Designing a minibinder against a LytTR family regulator

The target is a LytTR family transcriptional regulator from Lactiplantibacillus, possibly a single domain of it.

Target sequence: MKIEYDWRAGMDRETLYVTAHPSNRQWVTKLLHQEQLTVQSALNGHTYRLDYHEIVTITALTQQSCVRTLSGQTYYVAGRLKALQYLAAAGLMRINNTTILNLALITNFGTEKYARLVVETTTGQQLIVSRHYAKQIREALLCTKR

Starting binder sequence: DEEEKKIKELIERLVKRNIKVYRKLIKNPNSPENKRKFKIAYRKRLLIMKFQANGGSLEEMREVLRKLKALMQ

Computed backbone of the complex, before any changes:
């Protein structure tokens, strides 16, 4: 990847404009987010940036996703869970068709029916990891040989 | 292979310590001091989870332990 810089003094100091081929969207997004997700407040619609470590879950809605934080606050983020797959590198991984979970918050887990997992978080929540995702999650939580 | 088991047991202890830290910090989640400590605890857990998911040679395990020790300061 070739990167060139063009610094212009007359630009808005609070705005970073990024222009690149669409195929670069995911890695540029990862590079520039600084471990933060851009969200909208459920209360007033204002835009905020959340640190990844503050996020507990991201849950699918019809055309957007709902973000729940350690403090119990709710935010919205544009796009469906598929658009957020880049967060997996930061430990924010899908556990089923509707939920991304911050794996750093898991305190224990156990086997559930139909090859699923149940996990418990630091916040006291219990969540189901579906069969499709269970191997991946188990590997992140246990020392395994590949 | 005894060294591999020893490292694995150490990693499990570090996970338990990390979880204990989280439980303490969650009692006051909005404290500026605790927010900084959450970030450190998160980075430690992420490094541990990457090691657990990939496994690795003994040399890779030693490198992960060195990085974890650096973060614990």
């Amino acid at each position: 990847m070739k990167i060139e810089y063009d610094w212009r003094a007359g630009m808005d100091r609070e705005t970073l404009y990024v222009t690149a081929h669409p195929s670069n969207r995911q890695w540029v997004t990862k590079l520039l987010h600084q471990e933060q997700l851009t969200v909208q407040s459920a209360l007033n619609g204002h835009t905020y940036r959340l640190d990844y470590h503050e996020i507990v879950t991201i849950t699918a809605l019809t055309q957007q996703s709902c973000v729940r934080t350690l403090s119990g606050q709710t935010y919205y983020v544009a796009g469906r869970l598929k658009a957020l797959q880049y967060l997996a590198a930061a430990g924010l991984m899908r556990i089923n068709n509707t939920t991304i979970l911050n794996l750093a918050l898991i305190t224990n887990f156990g086997t559930e029916k139909y090859a699923r997992l149940v996990v418990e978080t630091t916040t006291g929540q219990q969540l189901i990891v579906s069969r499709h995702y269970a191997k991946q999650i188990r590997e992140a939580l246990l020392c395994t040989k590949r | 292979d005894e060294e591999e088991k020893k490292i694995k047991e150490l990693i499990e202890r570090l996970v338990k310590r990390n979880i204990k830290v989280y439980r303490k910090l969650i009692k006051n989640p909005n404290s500026p001091e605790n927010k900084r400590k959450f970030k450190i605890a998160y980075r430690k857990r992420l490094l541990i989870m990457k090691f657990q998911a990939n496994g690795g040679s003994l040399e890779e395990m030693r490198e992960v332990l060195r990085k974890l020790k650096a973060l614990m300061q």

Every structure and every change in binding described here is a computer prediction, not a measurement.

What happens if the binder's arginine 45 is changed to methionine? From the second helix, Arg45 rests against target Ala104 and hydrogen bonds to the backbone of Ala104 and Ile106.

Prediction: Predicted affinity decreases sharply, and no reliable bound structure emerges. Methionine is long and flexible, but its side chain cannot donate hydrogen bonds to backbone carbonyls, which is probably the problem. The starting design remains the template, the best design so far and the one each new candidate is built from.

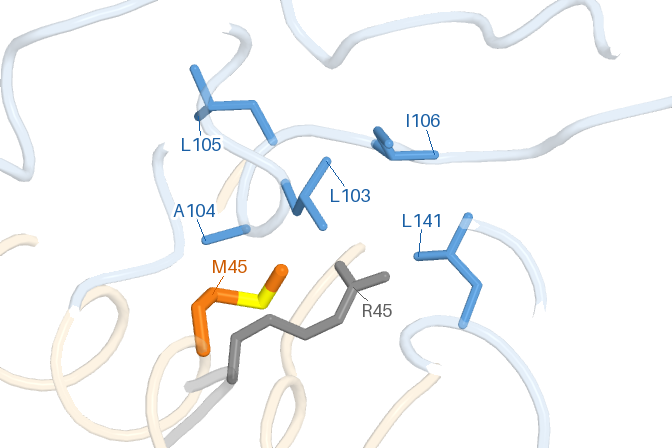
Arginine 45 (gray) to methionine (orange), overlaid on the template's pose, with target residues Leu103 to Ile106 and Leu141 in blue. In every panel, a dashed line is a polar contact in that particular model; the text goes by what most predictions agree on, which may be fewer bonds.

What about arginine 43 to tyrosine together with alanine 53 to leucine? Arg43 forms a salt bridge with target Glu35, and Ala53 shares a backbone hydrogen bond with target Glu139.

Prediction: There is a large decrease in predicted affinity, and the binder cannot be placed with confidence. Losing the charge pair could be responsible, as could extra bulk where the backbones meet. Neither substitution is kept.

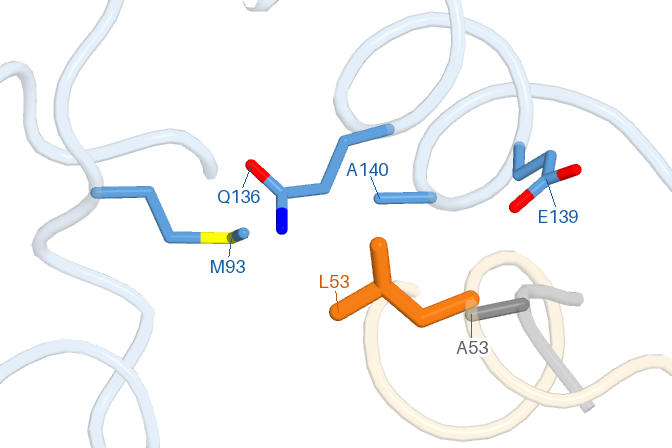
Alanine 53 to leucine, overlaid on the template's pose, with target Met93, Gln136, Glu139 and Ala140.

How does the binder respond to asparagine 30 to glutamate plus methionine 72 to lysine? Both sit in loops. Asn30 only grazes target Ser71, and Met72 has no lasting contact with the target.

Prediction: Predicted affinity increases greatly, and this candidate becomes the template. Glu30 lies against target Ser71 and hydrogen bonds to it, Lys72 makes no consistent contact, and binder Lys8 and Gln52 stop packing against target Cys143. A carboxylate is a good partner for a serine hydroxyl, but this candidate alone cannot show which substitution matters.

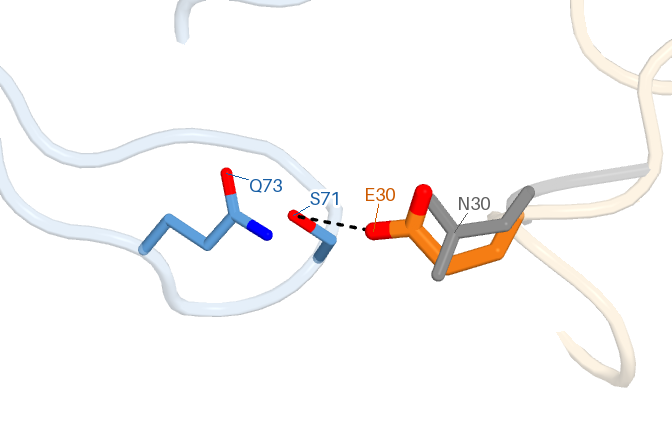
Asparagine 30 to glutamate, with target Ser71 and Gln73.

What comes of pairing isoleucine 26 to alanine with leucine 46 to isoleucine? Ile26, in the first helix, sits against target Leu70 and Thr122. Leu46, in the second, meets target Ala90.

Prediction: Predicted affinity decreases steeply, with no convincing complex, so the template stands. Alanine removes nonpolar surface, while isoleucine moves a branch closer to the helix backbone. Either might spoil the fit.

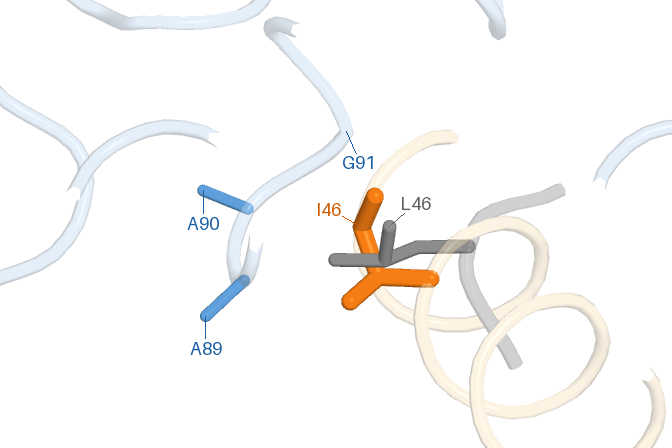
Leucine 46 to isoleucine, with target Ala89, Ala90 and Gly91.

What does leucine 14 to lysine do? Leu14 belongs to the first helix and has no regular partner on the target.

Prediction: Predicted affinity decreases, and the leucine stays. Lys14 finds no partner either, although binder Pro29 now meets target Ser71 and binder Gln52 regains target Cys143. These contacts do not explain the loss; perhaps the leucine supports the binder's own fold.

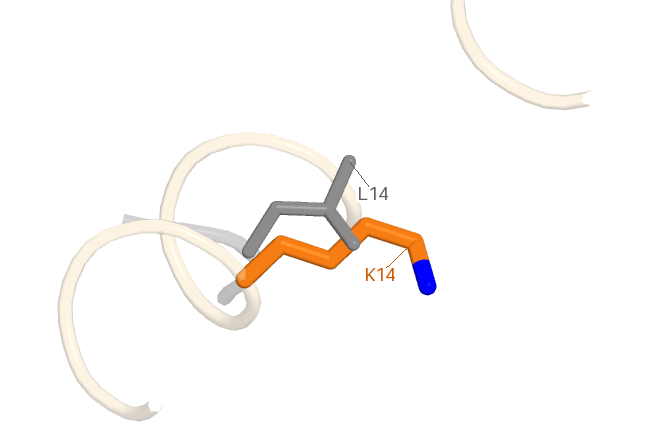
Leucine 14 to lysine, with no target residue near enough to show.

What if the binder goes back from glutamate 30 to asparagine? Glu30 touches target Ser71 and hydrogen bonds to it, and this reversal leaves Lys72 as the only difference from the start.

Prediction: Predicted affinity is essentially unchanged, even though Asn30 loses the hydrogen bond and only brushes Ser71. The earlier gain therefore seems to come mainly from methionine 72 to lysine, for reasons the contacts do not reveal. An attractive new hydrogen bond need not be the cause of an improvement. The template keeps both Glu30 and Lys72.

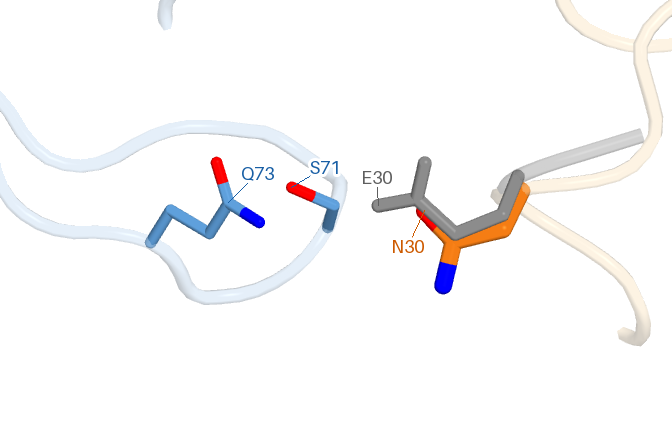
Glutamate 30 to asparagine, with target Ser71 and Gln73.

How does asparagine 54 to glutamate fare? Asn54 lies at the end of the second helix, without a persistent target contact.

Prediction: Predicted affinity holds about level. Glu54 does not engage the target either, so its charge presumably has little to act on. The substitution is not carried forward.

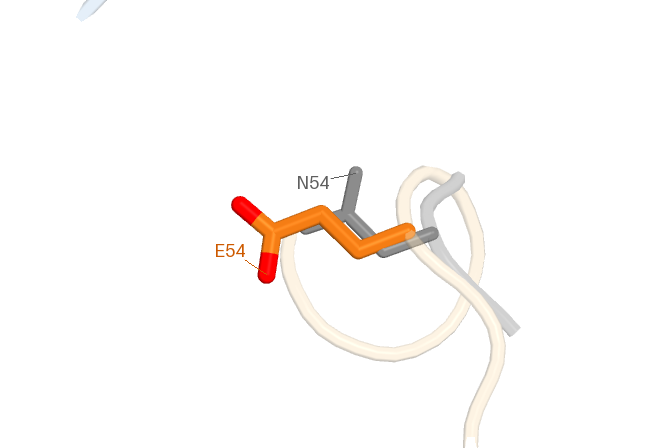
Asparagine 54 to glutamate, with no target residue within drawing range.

What does alanine 53 to leucine do by itself? In the current template, Ala53 makes only light contact with target Glu139.

Prediction: The result is a decrease in predicted affinity, and Ala53 is retained. Leu53 presses against target Glu139 and Ala140, and binder Met49 also reaches Ala140, but binder Arg45 loses its hydrogen bonds to the target backbone at Ala104 and Ile106. The larger side chain may nudge the helix, gaining local packing at the expense of a more valuable anchor.

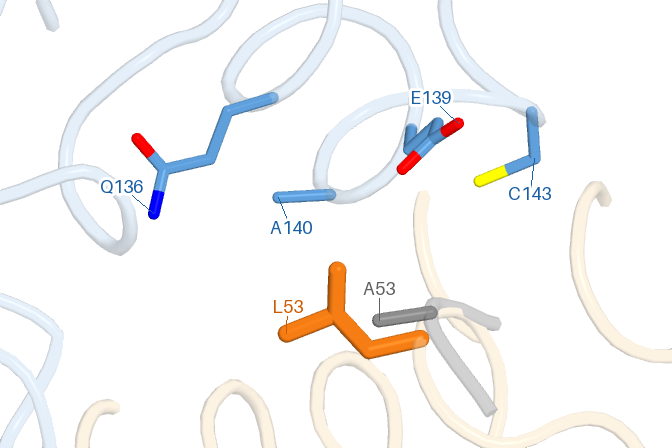
Alanine 53 to leucine, with target Gln136, Glu139, Ala140 and Cys143.

What is the effect of lysine 39 to threonine? Lys39 extends from the second helix to lie against target His53.

Prediction: Predicted affinity decreases by a wide margin, and the candidate is dropped. Thr39 only skims target Glu35 and His53. New packing appears between binder Tyr22, Ile26 and Phe38 and target Ala104, Thr123 and His53, respectively, but does not compensate. Threonine is probably too short to replace lysine here, and it is less favorable in a helix.

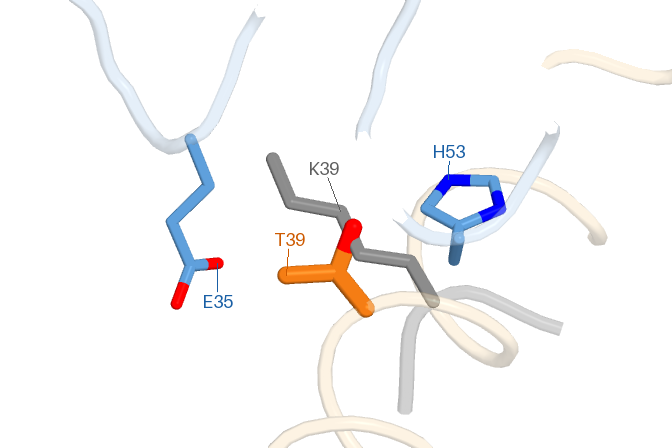
Lysine 39 to threonine, with target Glu35 and His53.

How about phenylalanine 38 to valine with lysine 39 to arginine? These neighbors on the second helix contact target Leu70 and His53, respectively.

Prediction: A large decrease in predicted affinity leaves the template as it is, and the binder's position is too uncertain to read contacts from. Valine is short and a poor helix former, while arginine keeps the positive charge but has a broader tip. Either could be the difficulty.

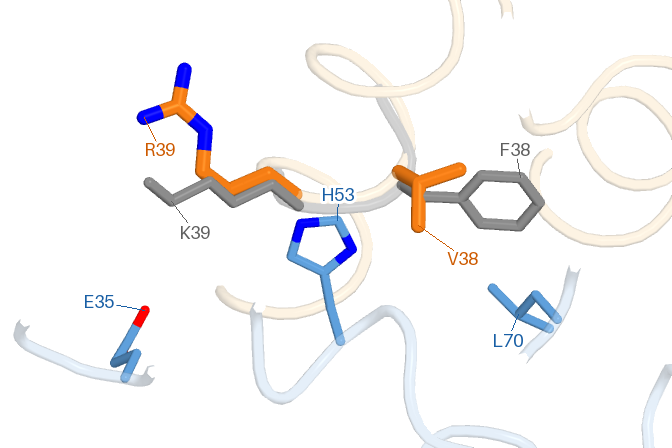
Phenylalanine 38 to valine and lysine 39 to arginine, with target Glu35, His53 and Leu70.

What if phenylalanine 38 to valine comes with proline 29 to phenylalanine instead? Phe38 leans on target Leu70, and Pro29, in the loop between the helices, lightly touches target Leu70 and Ser71.

Prediction: Again predicted affinity decreases sharply, with no dependable binding pose, and neither substitution is adopted. Suspicion falls on Val38, which both candidates share, but it is not isolated, and replacing a rigid proline could also reshape the loop.

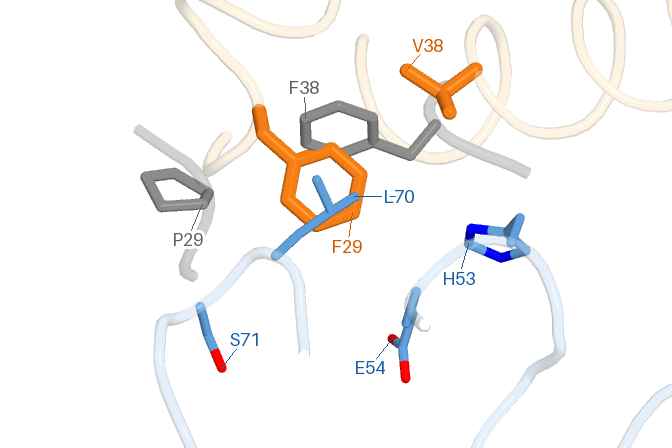
Proline 29 to phenylalanine and phenylalanine 38 to valine, with target His53, Glu54, Leu70 and Ser71.

What follows from glutamine 52 to isoleucine and alanine 53 to arginine? In the template, Gln52 sits loosely along the target from Glu139 to Cys143, and Ala53 grazes Glu139.

Prediction: Predicted affinity decreases greatly, so the pair is set aside. The binder takes a different pose, in which neither new residue holds a target contact. This end of the helix may need a polar side chain at 52, a small one at 53, or both.

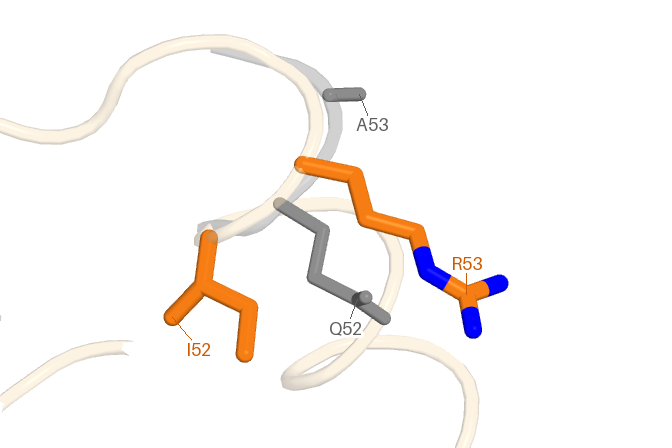
Glutamine 52 to isoleucine and alanine 53 to arginine, with the old binder overlaid on the new pose and no target residue close enough to show.

How does arginine 45 to tryptophan work out alongside alanine 53 to isoleucine? Arg45 hydrogen bonds to the target backbone at Ala104 and Ile106, while Ala53 just reaches target Glu139.

Prediction: The decrease in predicted affinity is large, no trustworthy complex forms, and the template is unchanged. A rigid indole is unlikely to reproduce arginine's hydrogen bonds, and isoleucine adds bulk where leucine was unfavorable, so both may contribute.

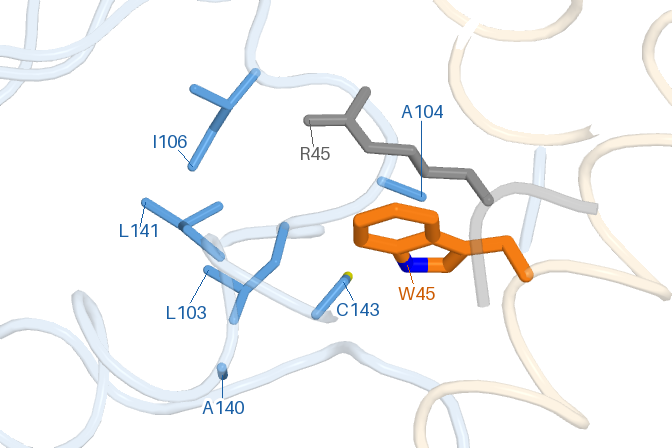
Arginine 45 to tryptophan, with target residues including Leu103, Ala104, Ile106 and Leu141.

What happens with isoleucine 26 to glutamine and glycine 55 to glutamine? Ile26 nestles against target Leu70 and Thr122, whereas Gly55, in the loop after the second helix, has no stable target contact.

Prediction: Predicted affinity decreases steeply, the bound arrangement is uncertain, and both substitutions are discarded. A polar amide may suit the patch around target Leu70 poorly, or the binder's turn may need glycine's flexibility.

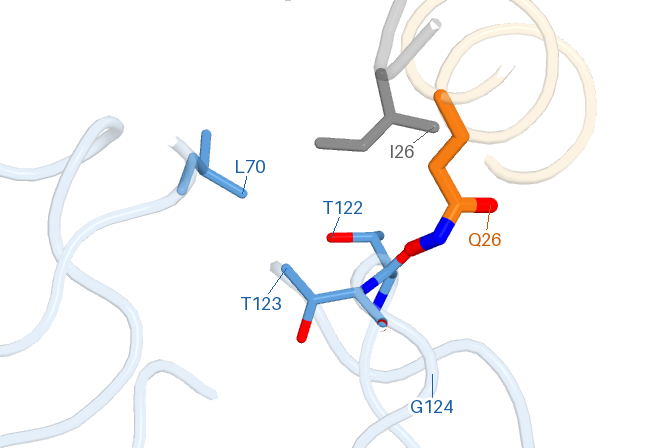
Isoleucine 26 to glutamine, with target Leu70, Thr122, Thr123 and Gly124.

What about phenylalanine 38 to leucine? The Phe38 side chain rests on target Leu70.

Prediction: Predicted affinity increases, and Leu38 joins the template. The leucine itself only brushes target His53 and Leu70, but binder Pro29 now packs against Leu70, and binder Gln52 gains a backbone hydrogen bond with target Thr144. A smaller side chain that, unlike valine, favors a helix may let the whole binder settle more closely.

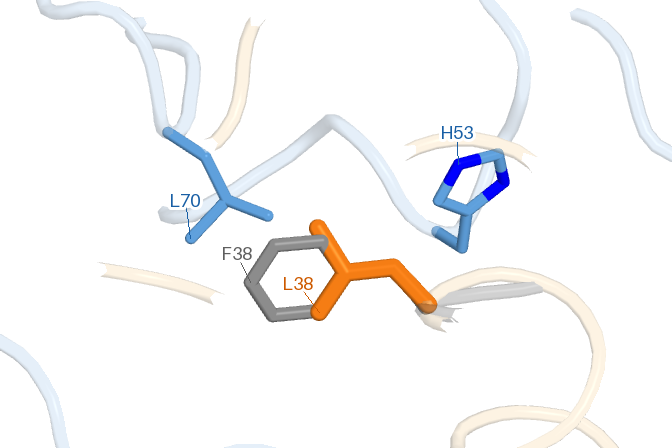
Phenylalanine 38 to leucine, with target His53 and Leu70.

How do isoleucine 26 to alanine and lysine 50 to glutamate fare together? In this template, Ile26 contacts target Thr122, and Lys50, on the second helix, hydrogen bonds to the backbone of target Ala89.

Prediction: Predicted affinity decreases, and neither is kept. Ala26 hardly reaches Thr122, and Glu50 hydrogen bonds to target Gln26 instead of Ala89. Binder Tyr22 gains a hydrogen bond to the backbone of target His53, and binder Arg23 meets target Thr107, but binder Arg43 ends up near the similarly charged target Lys30. Reduced packing, the lost backbone bond and repulsion are all plausible causes.

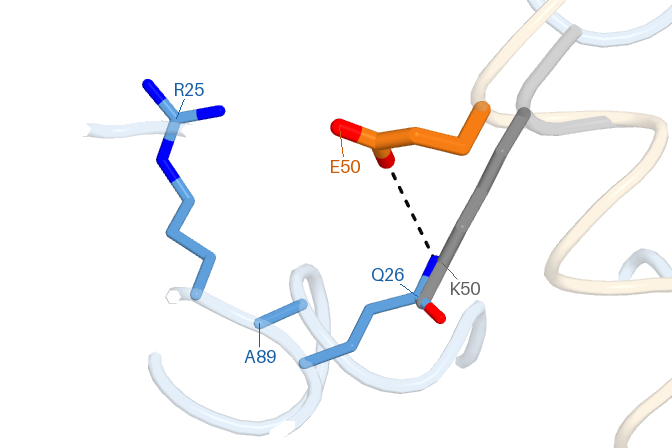
Lysine 50 to glutamate, with target Arg25, Gln26 and Ala89.

What is the effect of arginine 17 to glutamate? This reverses a charge on the first helix, at a position with no sustained target contact.

Prediction: Predicted affinity stays much the same, and the template keeps Arg17. Glu17 also remains out of contact, which probably explains the tolerance. Elsewhere, binder Gln52 picks up packing against target Leu141.

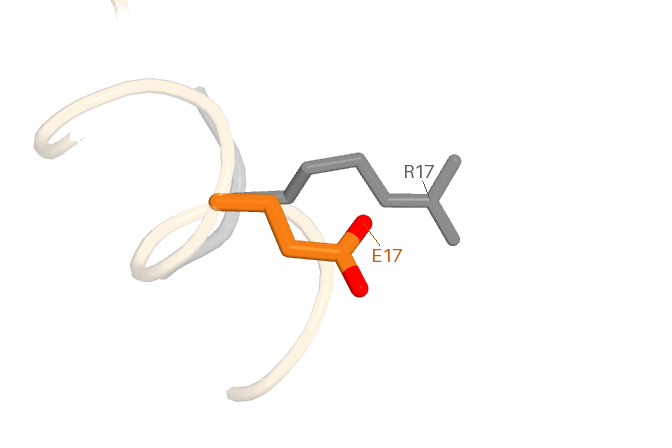
Arginine 17 to glutamate, with no target residue near enough to draw.

What do isoleucine 26 to alanine and leucine 46 to isoleucine do with Leu38 in place? Here Ile26 lies against target Thr122, and Leu46 against target Ala90.

Prediction: Predicted affinity decreases, though this time a bound pose survives. Ala26 contacts target Leu70 instead of Thr122, and Ile46 still meets Ala90. Binder Tyr22 gains a hydrogen bond to the backbone of target His53, binder Met49 trades target Ala104 for Ala140, and binder Gln52 loses its backbone bond with target Thr144. The pair seems to shift the binder into a poorer fit and is not adopted.

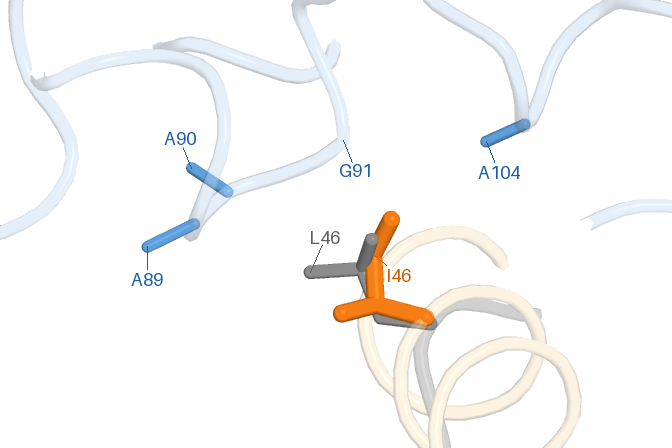
Leucine 46 to isoleucine, with target Ala89, Ala90, Gly91 and Ala104.

The best design overall carries asparagine 30 to glutamate, phenylalanine 38 to leucine and methionine 72 to lysine. Its predicted affinity is far higher than that of the start, and its interface is modelled with confidence.

Final binder sequence: DEEEKKIKELIERLVKRNIKVYRKLIKNPESPENKRKLKIAYRKRLLIMKFQANGGSLEEMREVLRKLKALKQ

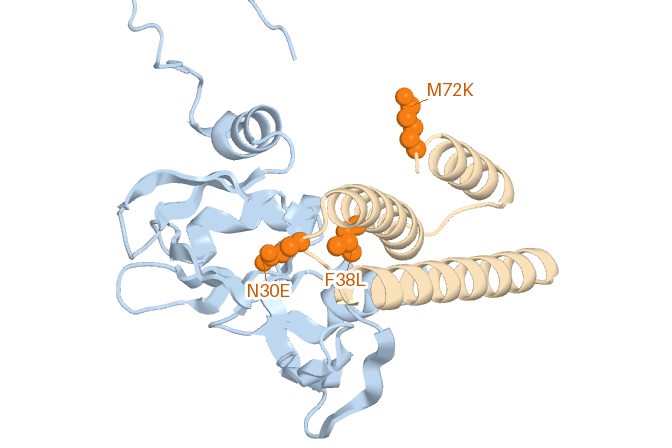
The final complex, with the target in pale blue, the binder in pale orange and the substituted side chains Glu30, Leu38 and Lys72 as orange spheres.

The predictions favor a binder whose second helix hydrogen bonds to the target's backbone: Arg45 to target Ala104 and Ile106, Tyr42 to Ala90, Lys50 to Ala89, and Gln52 to Leu141 and Thr144. Binder Arg43 adds a salt bridge to target Glu35, while Ile11, Ile19, Tyr22, Ile26, Pro29, Leu46 and Met49 supply the binder's nonpolar packing.

The clearest preferences are for arginine at binder position 45, a long lysine at 39, a small alanine at 53 and leucine over phenylalanine at 38. Away from the interface, the predictions favor leucine at 14 and, by inference, lysine at 72, while positions 17, 30 and 54 tolerate the alternatives tried. They argue against removing the hydrogen bond donors at 45, shortening 39 or enlarging 53 and, on the evidence of paired substitutions only, against valine at 38 or a small or polar residue at 26.